Target: DUF1311 domain-containing protein from *Brevundimonas*; the sequence used may be one domain of it: MILSLVLALTAGPIAVQDRSDAYFSCQSQSKGAGLQACLDNALANEDRFLNAAYRAARQGLDRAETLQLRDRQRAWIRARDAACDSRAADQSDPALARAARTDCLLTWTAERNLWLENTYLTGSRK

Starting binder, a 64-residue minibinder and the first reference: MSSESLSESDYRILRVFFLRYLRFKRAGDDEKAARAIDALEEYEREHGLHFSPEQKRAVLDEAR

In silico complex, binder last:
């Protein structure tokens, strides 16, 4: 009874509040059959951008700042991977689990890219 | 289809290096600004990319 209540109180499928705008766009464009390929491509592009943004952000940092950013990036990768593995584990359907994981990775990586830009790249006009 | 038809991904890549460059230029640190451009050129070599001078100018002007 208590275990059943806990399971009943956990969120439903990941599809409701946690799907990114990219997920809905991919779903609309692909009519379902190409959803995973569309998500994979979006993630690959965002990951490529992450590598460039990280490279740019490191320019001009001293040694202590460089090590701090590296350590933050490593910790962020571990946190992202753990969160997205948990998101996938919430899905009983393997195809939905894979899509949920990819979408989670995409969302985390896009947020990290924004953080890198705001912290290191955006020059204040002020 | 030259400098104005950059893919979204390529545009974003160019932009981040130019944002770093401009941040140092605005701070008056020409040496660090030059390092940001060197980093872009290294990135191009590592990934087999070649952005034309026209593409670079267009993206830099938009980032200002």
């Amino acid at each position: 009874m208590i275990l059943s209540l806990v399971l009943a109180l956990t969120a439903g499928p990941i599809a409701v509040q946690d799907r990114s705008d990219a997920y809905f766009s991919c779903q609309s464009q692909s009519k379902g059959a190409g959803l995973q390929a569309c998500l994979d491509n979006a993630l690959a592009n965002e990951d490529r951008f992450l590598n460039a943004a990280y490279r740019a952000a490191r320019q001009g940092l001293d040694r202590a700042e460089t090590l701090q950013l590296r350590d933050r990036q490593r910790a962020w990768i571990r946190a992202r991977d753990a969160a997205c593995d948990s998101r996938a584990a919430d899905q009983s359907d393997p195809a939905l689990a894979r899509a949920a994981r990819t979408d989670c990775l995409l969302t985390w990586t896009a947020e990290r890219n924004l953080w890198l830009e705001n912290t290191y790249l955006t020059g204040s006009r002020k | 289809m030259s400098s104005e038809s950059l893919s979204e991904s390529d545009y974003r890549i160019l932009r981040v290096f130019f944002l770093r460059y401009l941040r140092f230029k605005r701070a008056g640190d020409d040496e660090k600004a030059a390092r940001a451009i060197d980093a872009l050129e290294e990135y191009e070599r590592e990934h087999g990319l070649h952005f034309s001078p026209e593409q670079k100018r267009a993206v830099l002007d938009e980032a200002r």

Everything here is computed, not measured: the structures are predicted models of the complex, and each outcome is a judgement of how good the modelled interface looks.

## Trial 1: positions 20 and 32

How would binding to the target shift if the binder took on two substitutions together, R to Q at position 20 and K to R at position 32?

Prediction: it would probably strengthen, by a clear margin, and both substitutions carry forward into the reference. In helix 1, R20 hydrogen-bonds to the backbone of the target's A56, A57, Q59 and Y120. Q20 keeps only the bond to A56, and still packs against A56 and L121. In helix 2, K32 bonds to the backbone of G60, while R32 only packs there. Contacts at these two positions shrink, so they don't explain the gain. One possibility is that the shorter, uncharged Q20 suits a surface rich in small alanines, but the two changes are not separated.

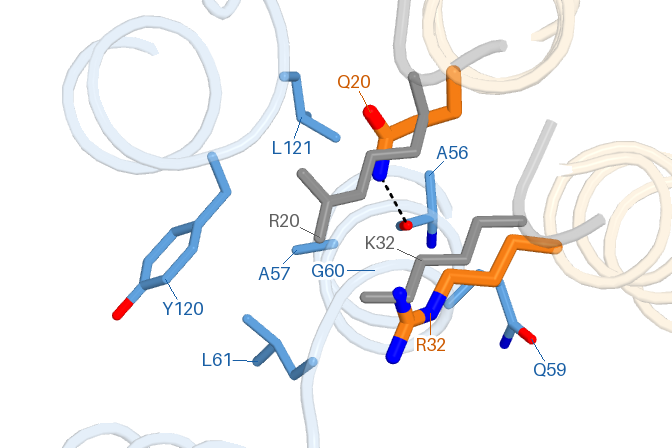
Q20 and R32 (orange) over the old R20 and K32 (gray), with target residues A56, A57, Q59, G60, L61, Y120 and L121 in blue. In every panel, a dashed line is a polar contact in that particular model; only those that persist from model to model count as bonds in the text.

## Trial 2: positions 23 and 46

Predict the outcome of R to N at position 23 together with E to M at position 46 on complex formation with the target.

Prediction: complex formation is disfavoured, and the reference stays as it was. In helix 1, R23 bonds to the backbone of the target's Y120; the shorter N23 bonds to the backbone of L121 instead. In helix 2, the binder's E46 forms a salt bridge with the target's R55, and M46 can only pack against it. Losing a negative charge beside an arginine is a likely contributor, though this mutant cannot say which substitution matters more.

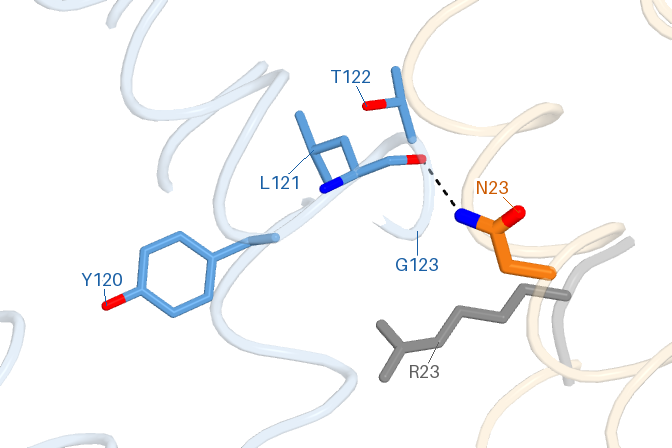
R to N at position 23, near target residues Y120, L121, T122 and G123.

## Trial 3: positions 12 and 16

Good or bad for binding: R to L at position 12 with V to A at position 16?

Prediction: bad, and by a large margin, so neither substitution is kept. Both positions are in helix 1. R12 pairs with the target's E46 and packs on F49; L12 keeps the packing but loses the salt bridge. V16 packs against F49, A52, A56 and L121, while the smaller A16 only grazes that patch. The likely reason is a lost charge pair combined with a thinner hydrophobic contact. The two losses come together, so their shares are unknown.

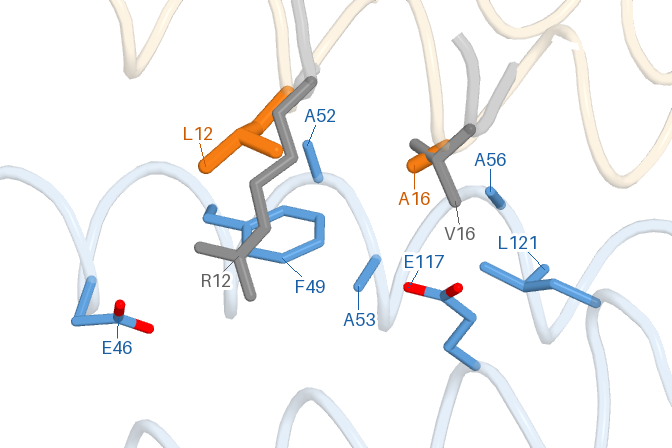
R to L at position 12 and V to A at position 16, with target residues E46, F49, A52, A53, A56, E117 and L121.

## Trial 4: position 43

Where does the Y to F variant at position 43 land relative to the running best?

Prediction: above it, clearly, and F43 joins the reference. This helix 2 residue lies over the target's R48, N51, A52 and R55. Y43 packs on the last three and hydrogen-bonds to the backbone of R48. F43 gives up that bond and packs on R48, N51 and A52. The two side chains differ by a single hydroxyl, so the ring stays while a polar group goes. An inference is that this spot rewards packing more than that one hydrogen bond.

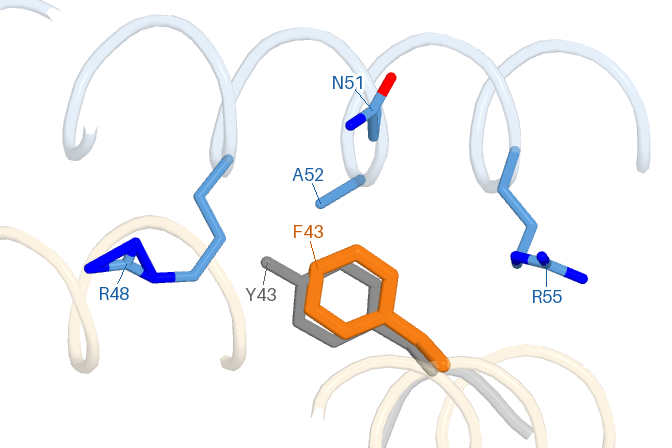
Y to F at position 43, against target residues R48, N51, A52 and R55.

## Trial 5: positions 7 and 23

How would binding to the target shift if the binder took on S to P at position 7 and R to K at position 23?

Prediction: it would probably not shift, and the reference is unchanged. Position 7 is in the loop before helix 1 and has no steady contact with the target, either as S or as P. In the current reference, R23 sits near the target's R125, a positive charge close to another. K23 is positive too, and makes only light contact with Y120 and T122. With one position away from the interface and the other keeping its charge, a flat result is unsurprising.

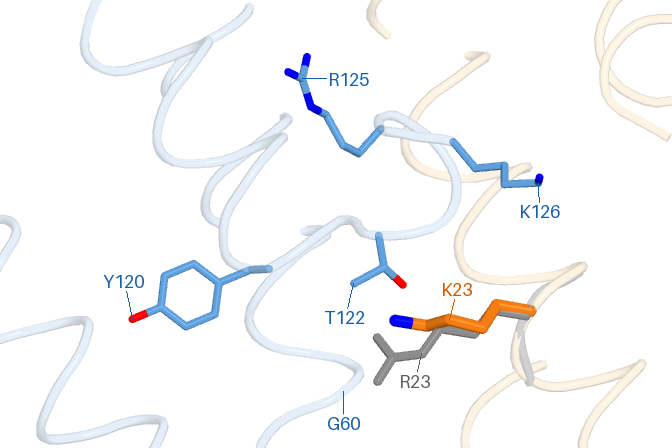
R to K at position 23, with target residues G60, Y120, T122, R125 and K126 nearby.

## Trial 6: positions 13 and 49

Predict the outcome of I to F at position 13 together with L to D at position 49 on complex formation with the target.

Prediction: complex formation is strongly disfavoured, and both substitutions are dropped. In the reference, I13 in helix 1 packs on the target's R48, F49 and A52, while L49, in the loop after helix 2, brushes R48. For this mutant the model does not place the binder reliably, so its new contacts can't be read. A bulkier ring at 13 may fit poorly in a space that holds isoleucine, but the change at 49 could equally be involved.

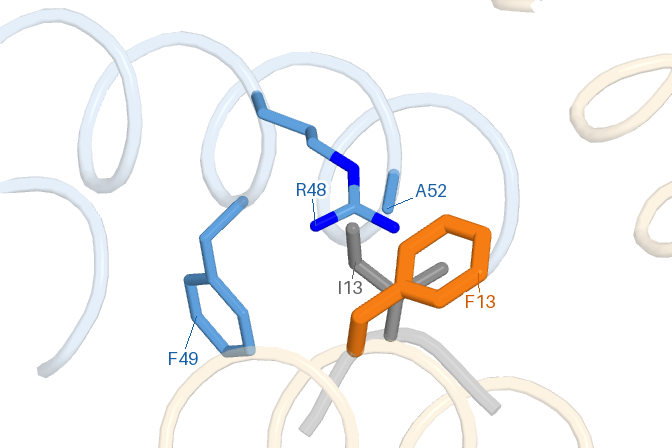
I to F at position 13, with target residues R48, F49 and A52.

## Trial 7: position 23

Good or bad for binding: R to K at position 23, this time alone?

Prediction: neither good nor bad, and the reference keeps R23. The arginine again lies near the target's R125, and K23 packs on T122. Both side chains are long, flexible and positively charged, so swapping one for the other changes little of the chemistry at this edge of the interface. The result also agrees with the earlier mutant that paired this substitution with one at position 7.

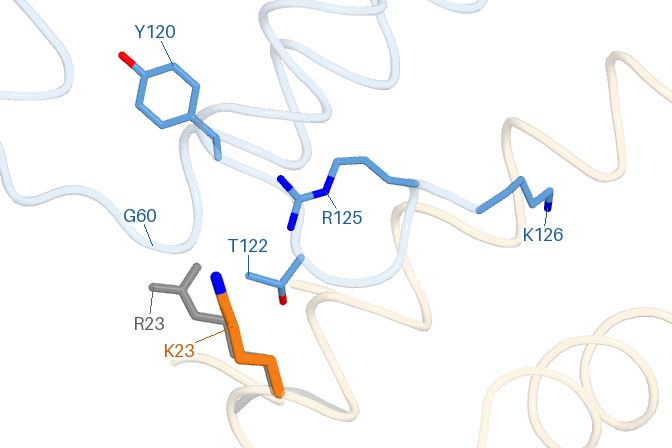
R to K at position 23 as a single substitution, beside target residues G60, Y120, T122, R125 and K126.

## Trial 8: positions 10 and 36

Where does the variant with D to E at position 10 and A to T at position 36 land relative to the running best?

Prediction: above it, clearly, and both substitutions enter the reference. D10, near the start of helix 1, has no steady target contact; E10, one carbon longer, just reaches R48. A negative charge near an arginine is plausibly helpful. In helix 2, position 36 touches Q59 only lightly, both as A and as T. Meanwhile, the model loses a salt bridge between the binder's E42 and the target's R55. These small changes don't fully explain the gain, and the two substitutions are not separated.

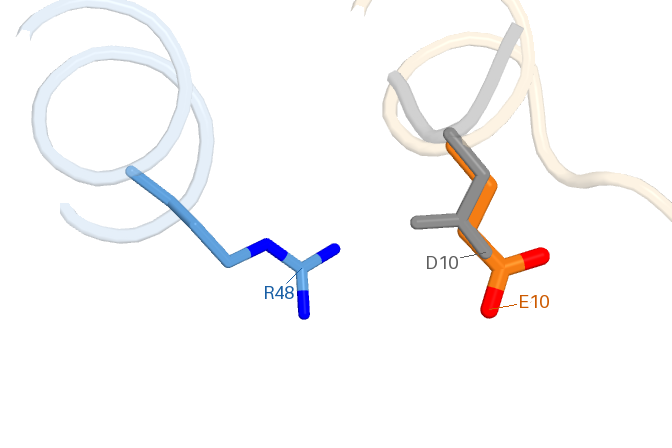
D to E at position 10, near target residue R48.

## Trial 9: positions 19 and 22

How would binding to the target shift if the binder took on L to K at position 19 and L to M at position 22?

Prediction: it would probably not shift, so both leucines stay. Position 19, in helix 1, touches the target through its own backbone, which hydrogen-bonds to S124. In the mutant that bond is gone and K19 has no steady contact. Position 22 has none before or after. A salt bridge between the binder's E42 and the target's R55 appears in the new model, which might offset the loss, though that is only a guess.

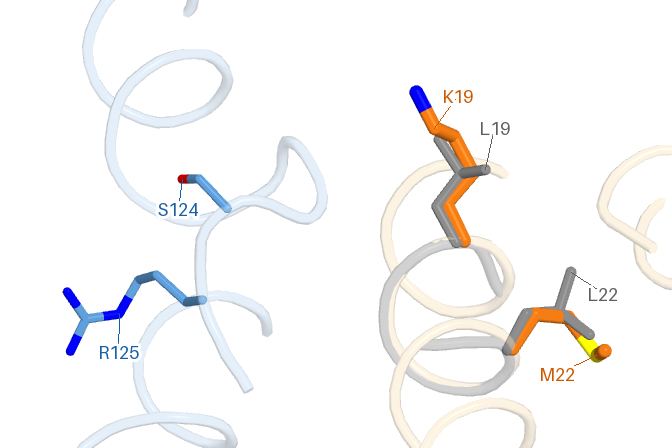
L to K at position 19 and L to M at position 22, with target residues S124 and R125.

## Trial 10: position 26

Predict the outcome of R to Y at position 26 on complex formation with the target.

Prediction: complex formation is left unaffected, and R26 remains in the reference. This residue is near the end of helix 1, where the arginine only brushes the target's S124. Y26 has no steady contact at all. Swapping a charged side chain for an aromatic one is a large chemical change, but with so little contact to begin with, there is little for it to disturb.

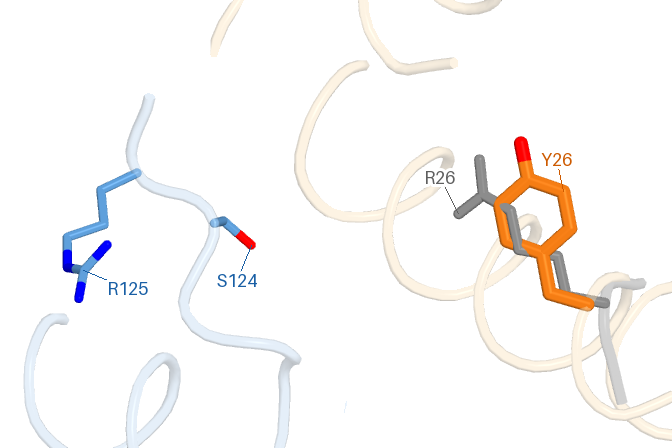
R to Y at position 26, near target residues S124 and R125.

## Trial 11: positions 23 and 64

Good or bad for binding: R to K at position 23 with R to Q at position 64?

Prediction: neither, and the reference does not change. In the present reference, R23 packs on the target's S124. K23 instead hydrogen-bonds to the backbone of Y120. Position 64 is the binder's last residue and meets nothing on the target, whether R or Q. One modest contact replaces another at 23, with the positive charge kept, which fits a level result.

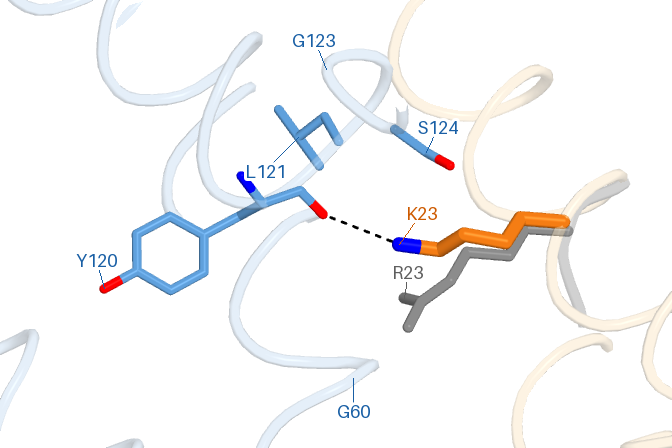
R to K at position 23, with target residues G60, Y120, L121, G123 and S124.

## Trial 12: position 43

Where does the F to Q variant at position 43 land relative to the running best?

Prediction: on par, so F43 stays. F43 packs on the target's R48, N51 and A52. Q43 packs on A52 and R55, and adds hydrogen bonds to N51 and R55. Elsewhere, the binder's S9 and H47 lose their contacts with R48. An inference is that the new polar contacts make up for the lost ring packing. So an aromatic is not strictly required here, provided its replacement finds partners.

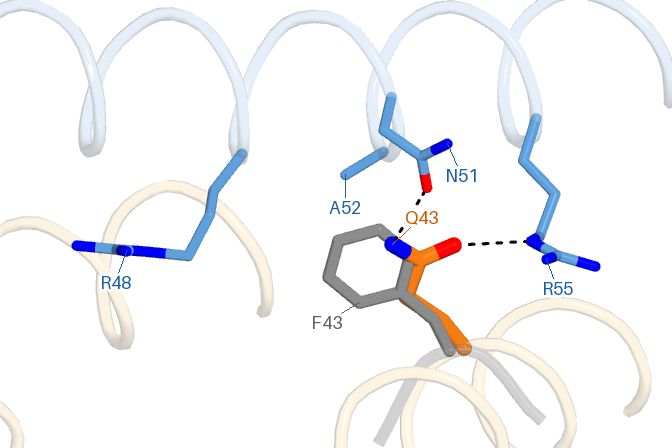
F to Q at position 43, against target residues R48, N51, A52 and R55.

## Trial 13: positions 23 and 64

How would binding to the target shift if the binder took on R to Q at position 23 and R to Y at position 64?

Prediction: it would probably not shift, and neither substitution is adopted. R23 packs on the target's S124, while Q23, shorter and uncharged, lies loosely against L121, T122 and G123. Y64 at the binder's tail is as far from steady contact as R64 was. The result suggests that a positive charge at 23 is not essential, since this mutant holds level without one.

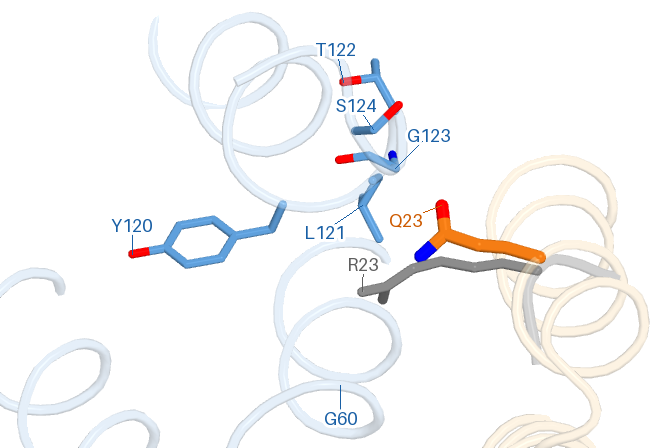
R to Q at position 23, with target residues G60, Y120, L121, T122, G123 and S124.

## Trial 14: position 9

Predict the outcome of S to D at position 9 on complex formation with the target.

Prediction: complex formation is unaffected, and S9 is retained. At the start of helix 1, S9 packs on the target's N45 and hydrogen-bonds to R48. D9 still packs on N45 but now bonds to it, and the contact with R48 is gone. One hydrogen bond is exchanged for another, a plausible reason for the even result. The added negative charge does not pair with R48 in this model.

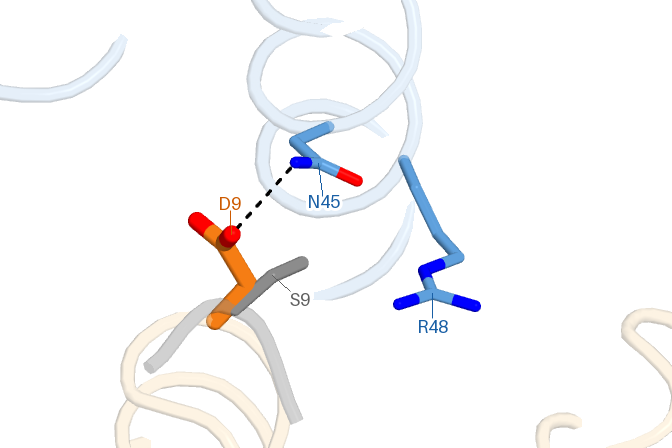
S to D at position 9, near target residues N45 and R48.

## Trial 15: positions 23 and 50

Good or bad for binding: R to K at position 23 with H to D at position 50?

Prediction: neither good nor bad; the reference stands. K23 trades packing on the target's S124 for a hydrogen bond to the backbone of Y120. Position 50, in the loop after helix 2, has no steady target contact as H or as D. Even a change from histidine to a negatively charged residue seems to matter little when the side chain is away from the target.

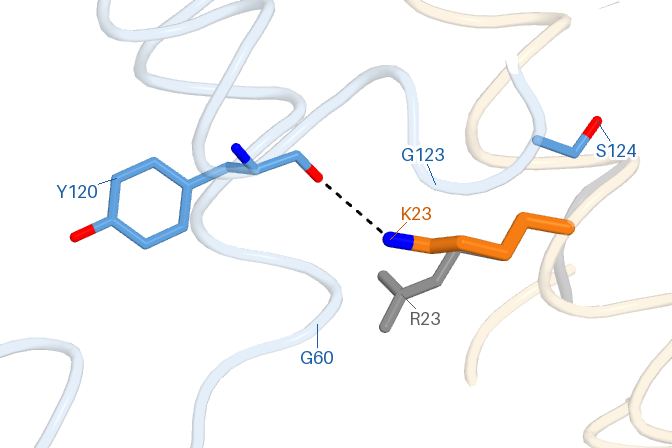
R to K at position 23, with target residues G60, Y120, G123 and S124.

## Trial 16: position 46

Where does the E to D variant at position 46 land relative to the running best?

Prediction: on par, and E46 is kept. In helix 2, the binder's E46 forms a salt bridge with the target's R55. D46 is one carbon shorter, yet it keeps that salt bridge and packs on R55 as well. The preserved negative charge is the likely reason that nothing changes.

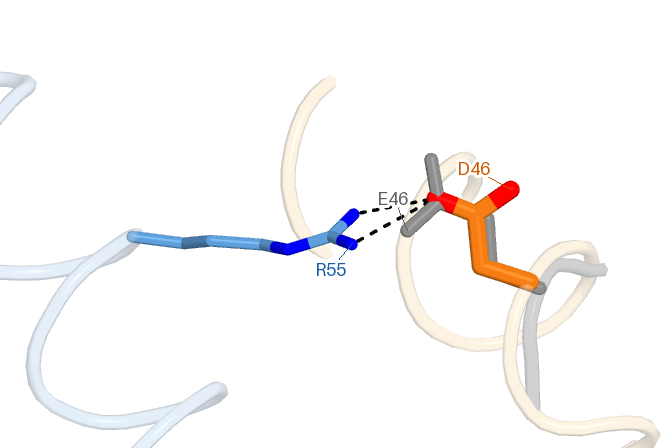
E to D at position 46, facing target residue R55.

## Trial 17: position 62

How would binding to the target shift if the binder took on E to T at position 62?

Prediction: it would probably not shift, and E62 stays. This residue is in helix 3, with no steady contact to the target before or after. The new model does show R32 bonding to the backbone of the target's Q59, but the outcome is no different. Losing a negative charge this far from the interface appears to cost nothing.

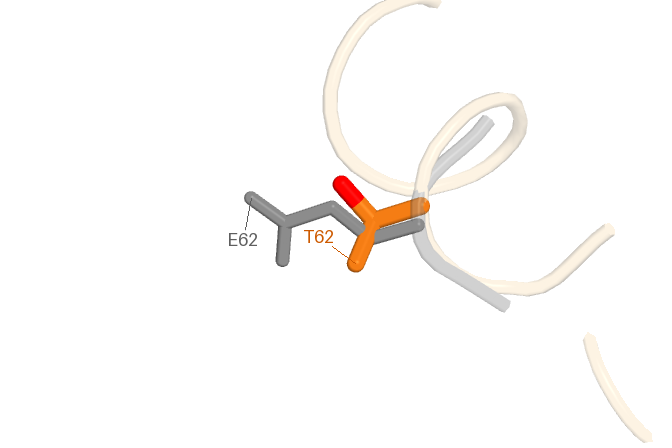
E to T at position 62, where no target residue is close enough to be drawn.

## Trial 18: positions 10 and 43

Predict the outcome of E to D at position 10 together with F to K at position 43 on complex formation with the target.

Prediction: complex formation is disfavoured, and the reference holds. D10 forms a salt bridge with the target's R48, where E10 only grazed it. K43 packs on N51 and A52 and hydrogen-bonds to N51, but places its positive charge near R55. That repulsion is a reasonable suspect, since uncharged Q43 held level, though the change at position 10 is not ruled out.

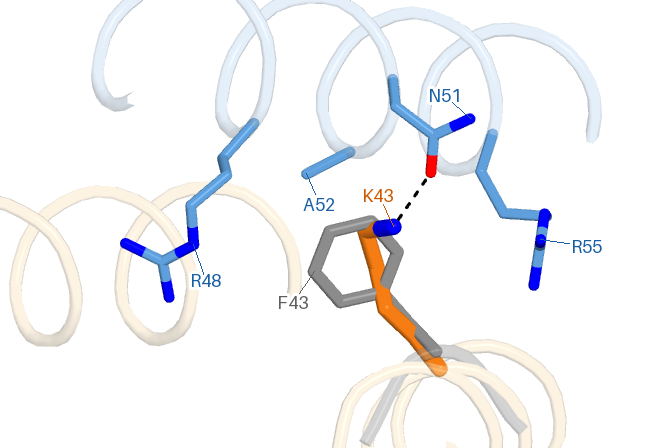
F to K at position 43, with target residues R48, N51, A52 and R55.

## The final design

The best design overall is the reference that has stood since E10 and T36 came in. It differs from the start at five positions (E10, Q20, R32, T36 and F43) and is predicted to bind far better.

Final binder: MSSESLSESEYRILRVFFLQYLRFKRAGDDERAARTIDALEEFEREHGLHFSPEQKRAVLDEAR

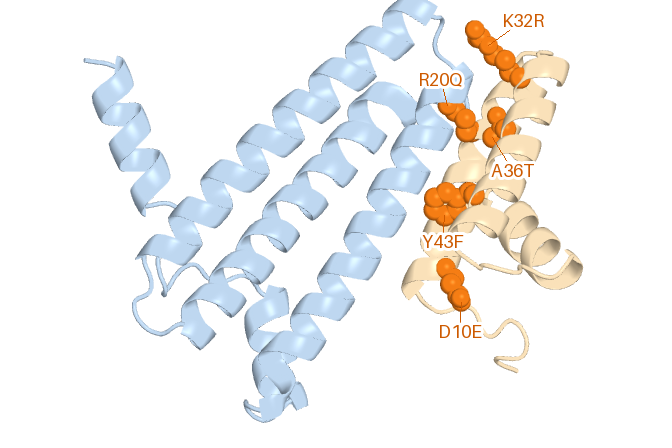
The whole final complex, with the target in pale blue, the binder in pale orange and the side chains that differ from the start as orange spheres.

## What this target wants from a binder

The predictions favor a binder that lays two helices over the target's helical surface, with small alanines at its center and arginines and an acidic residue around them.

Helix 1 carries much of the contact. Positions 13 and 16 call for medium-sized hydrophobic side chains, I and V, against F49 and A52; both mutants that altered them fell far behind, though each carried a second change. Position 12 suits an arginine that can pair with the target's E46, with the same caveat. At position 20, a Q that lies on A56 and L121 came in with a clear gain, shared with R32.

On helix 2, position 43 favors a flat, uncharged side chain. F improved on Y, Q matched F, and K came with a loss. Position 46 appears to need a negative charge for the target's R55: D served as well as E, while M came with a loss, alongside N at position 23.

Position 23 is tolerant, with K or Q as good as R, and positions that don't touch the target give little back. What to avoid, then, is shrinking or overfilling the hydrophobic center, adding positive charge beside R55, or removing the acidic partner it already has.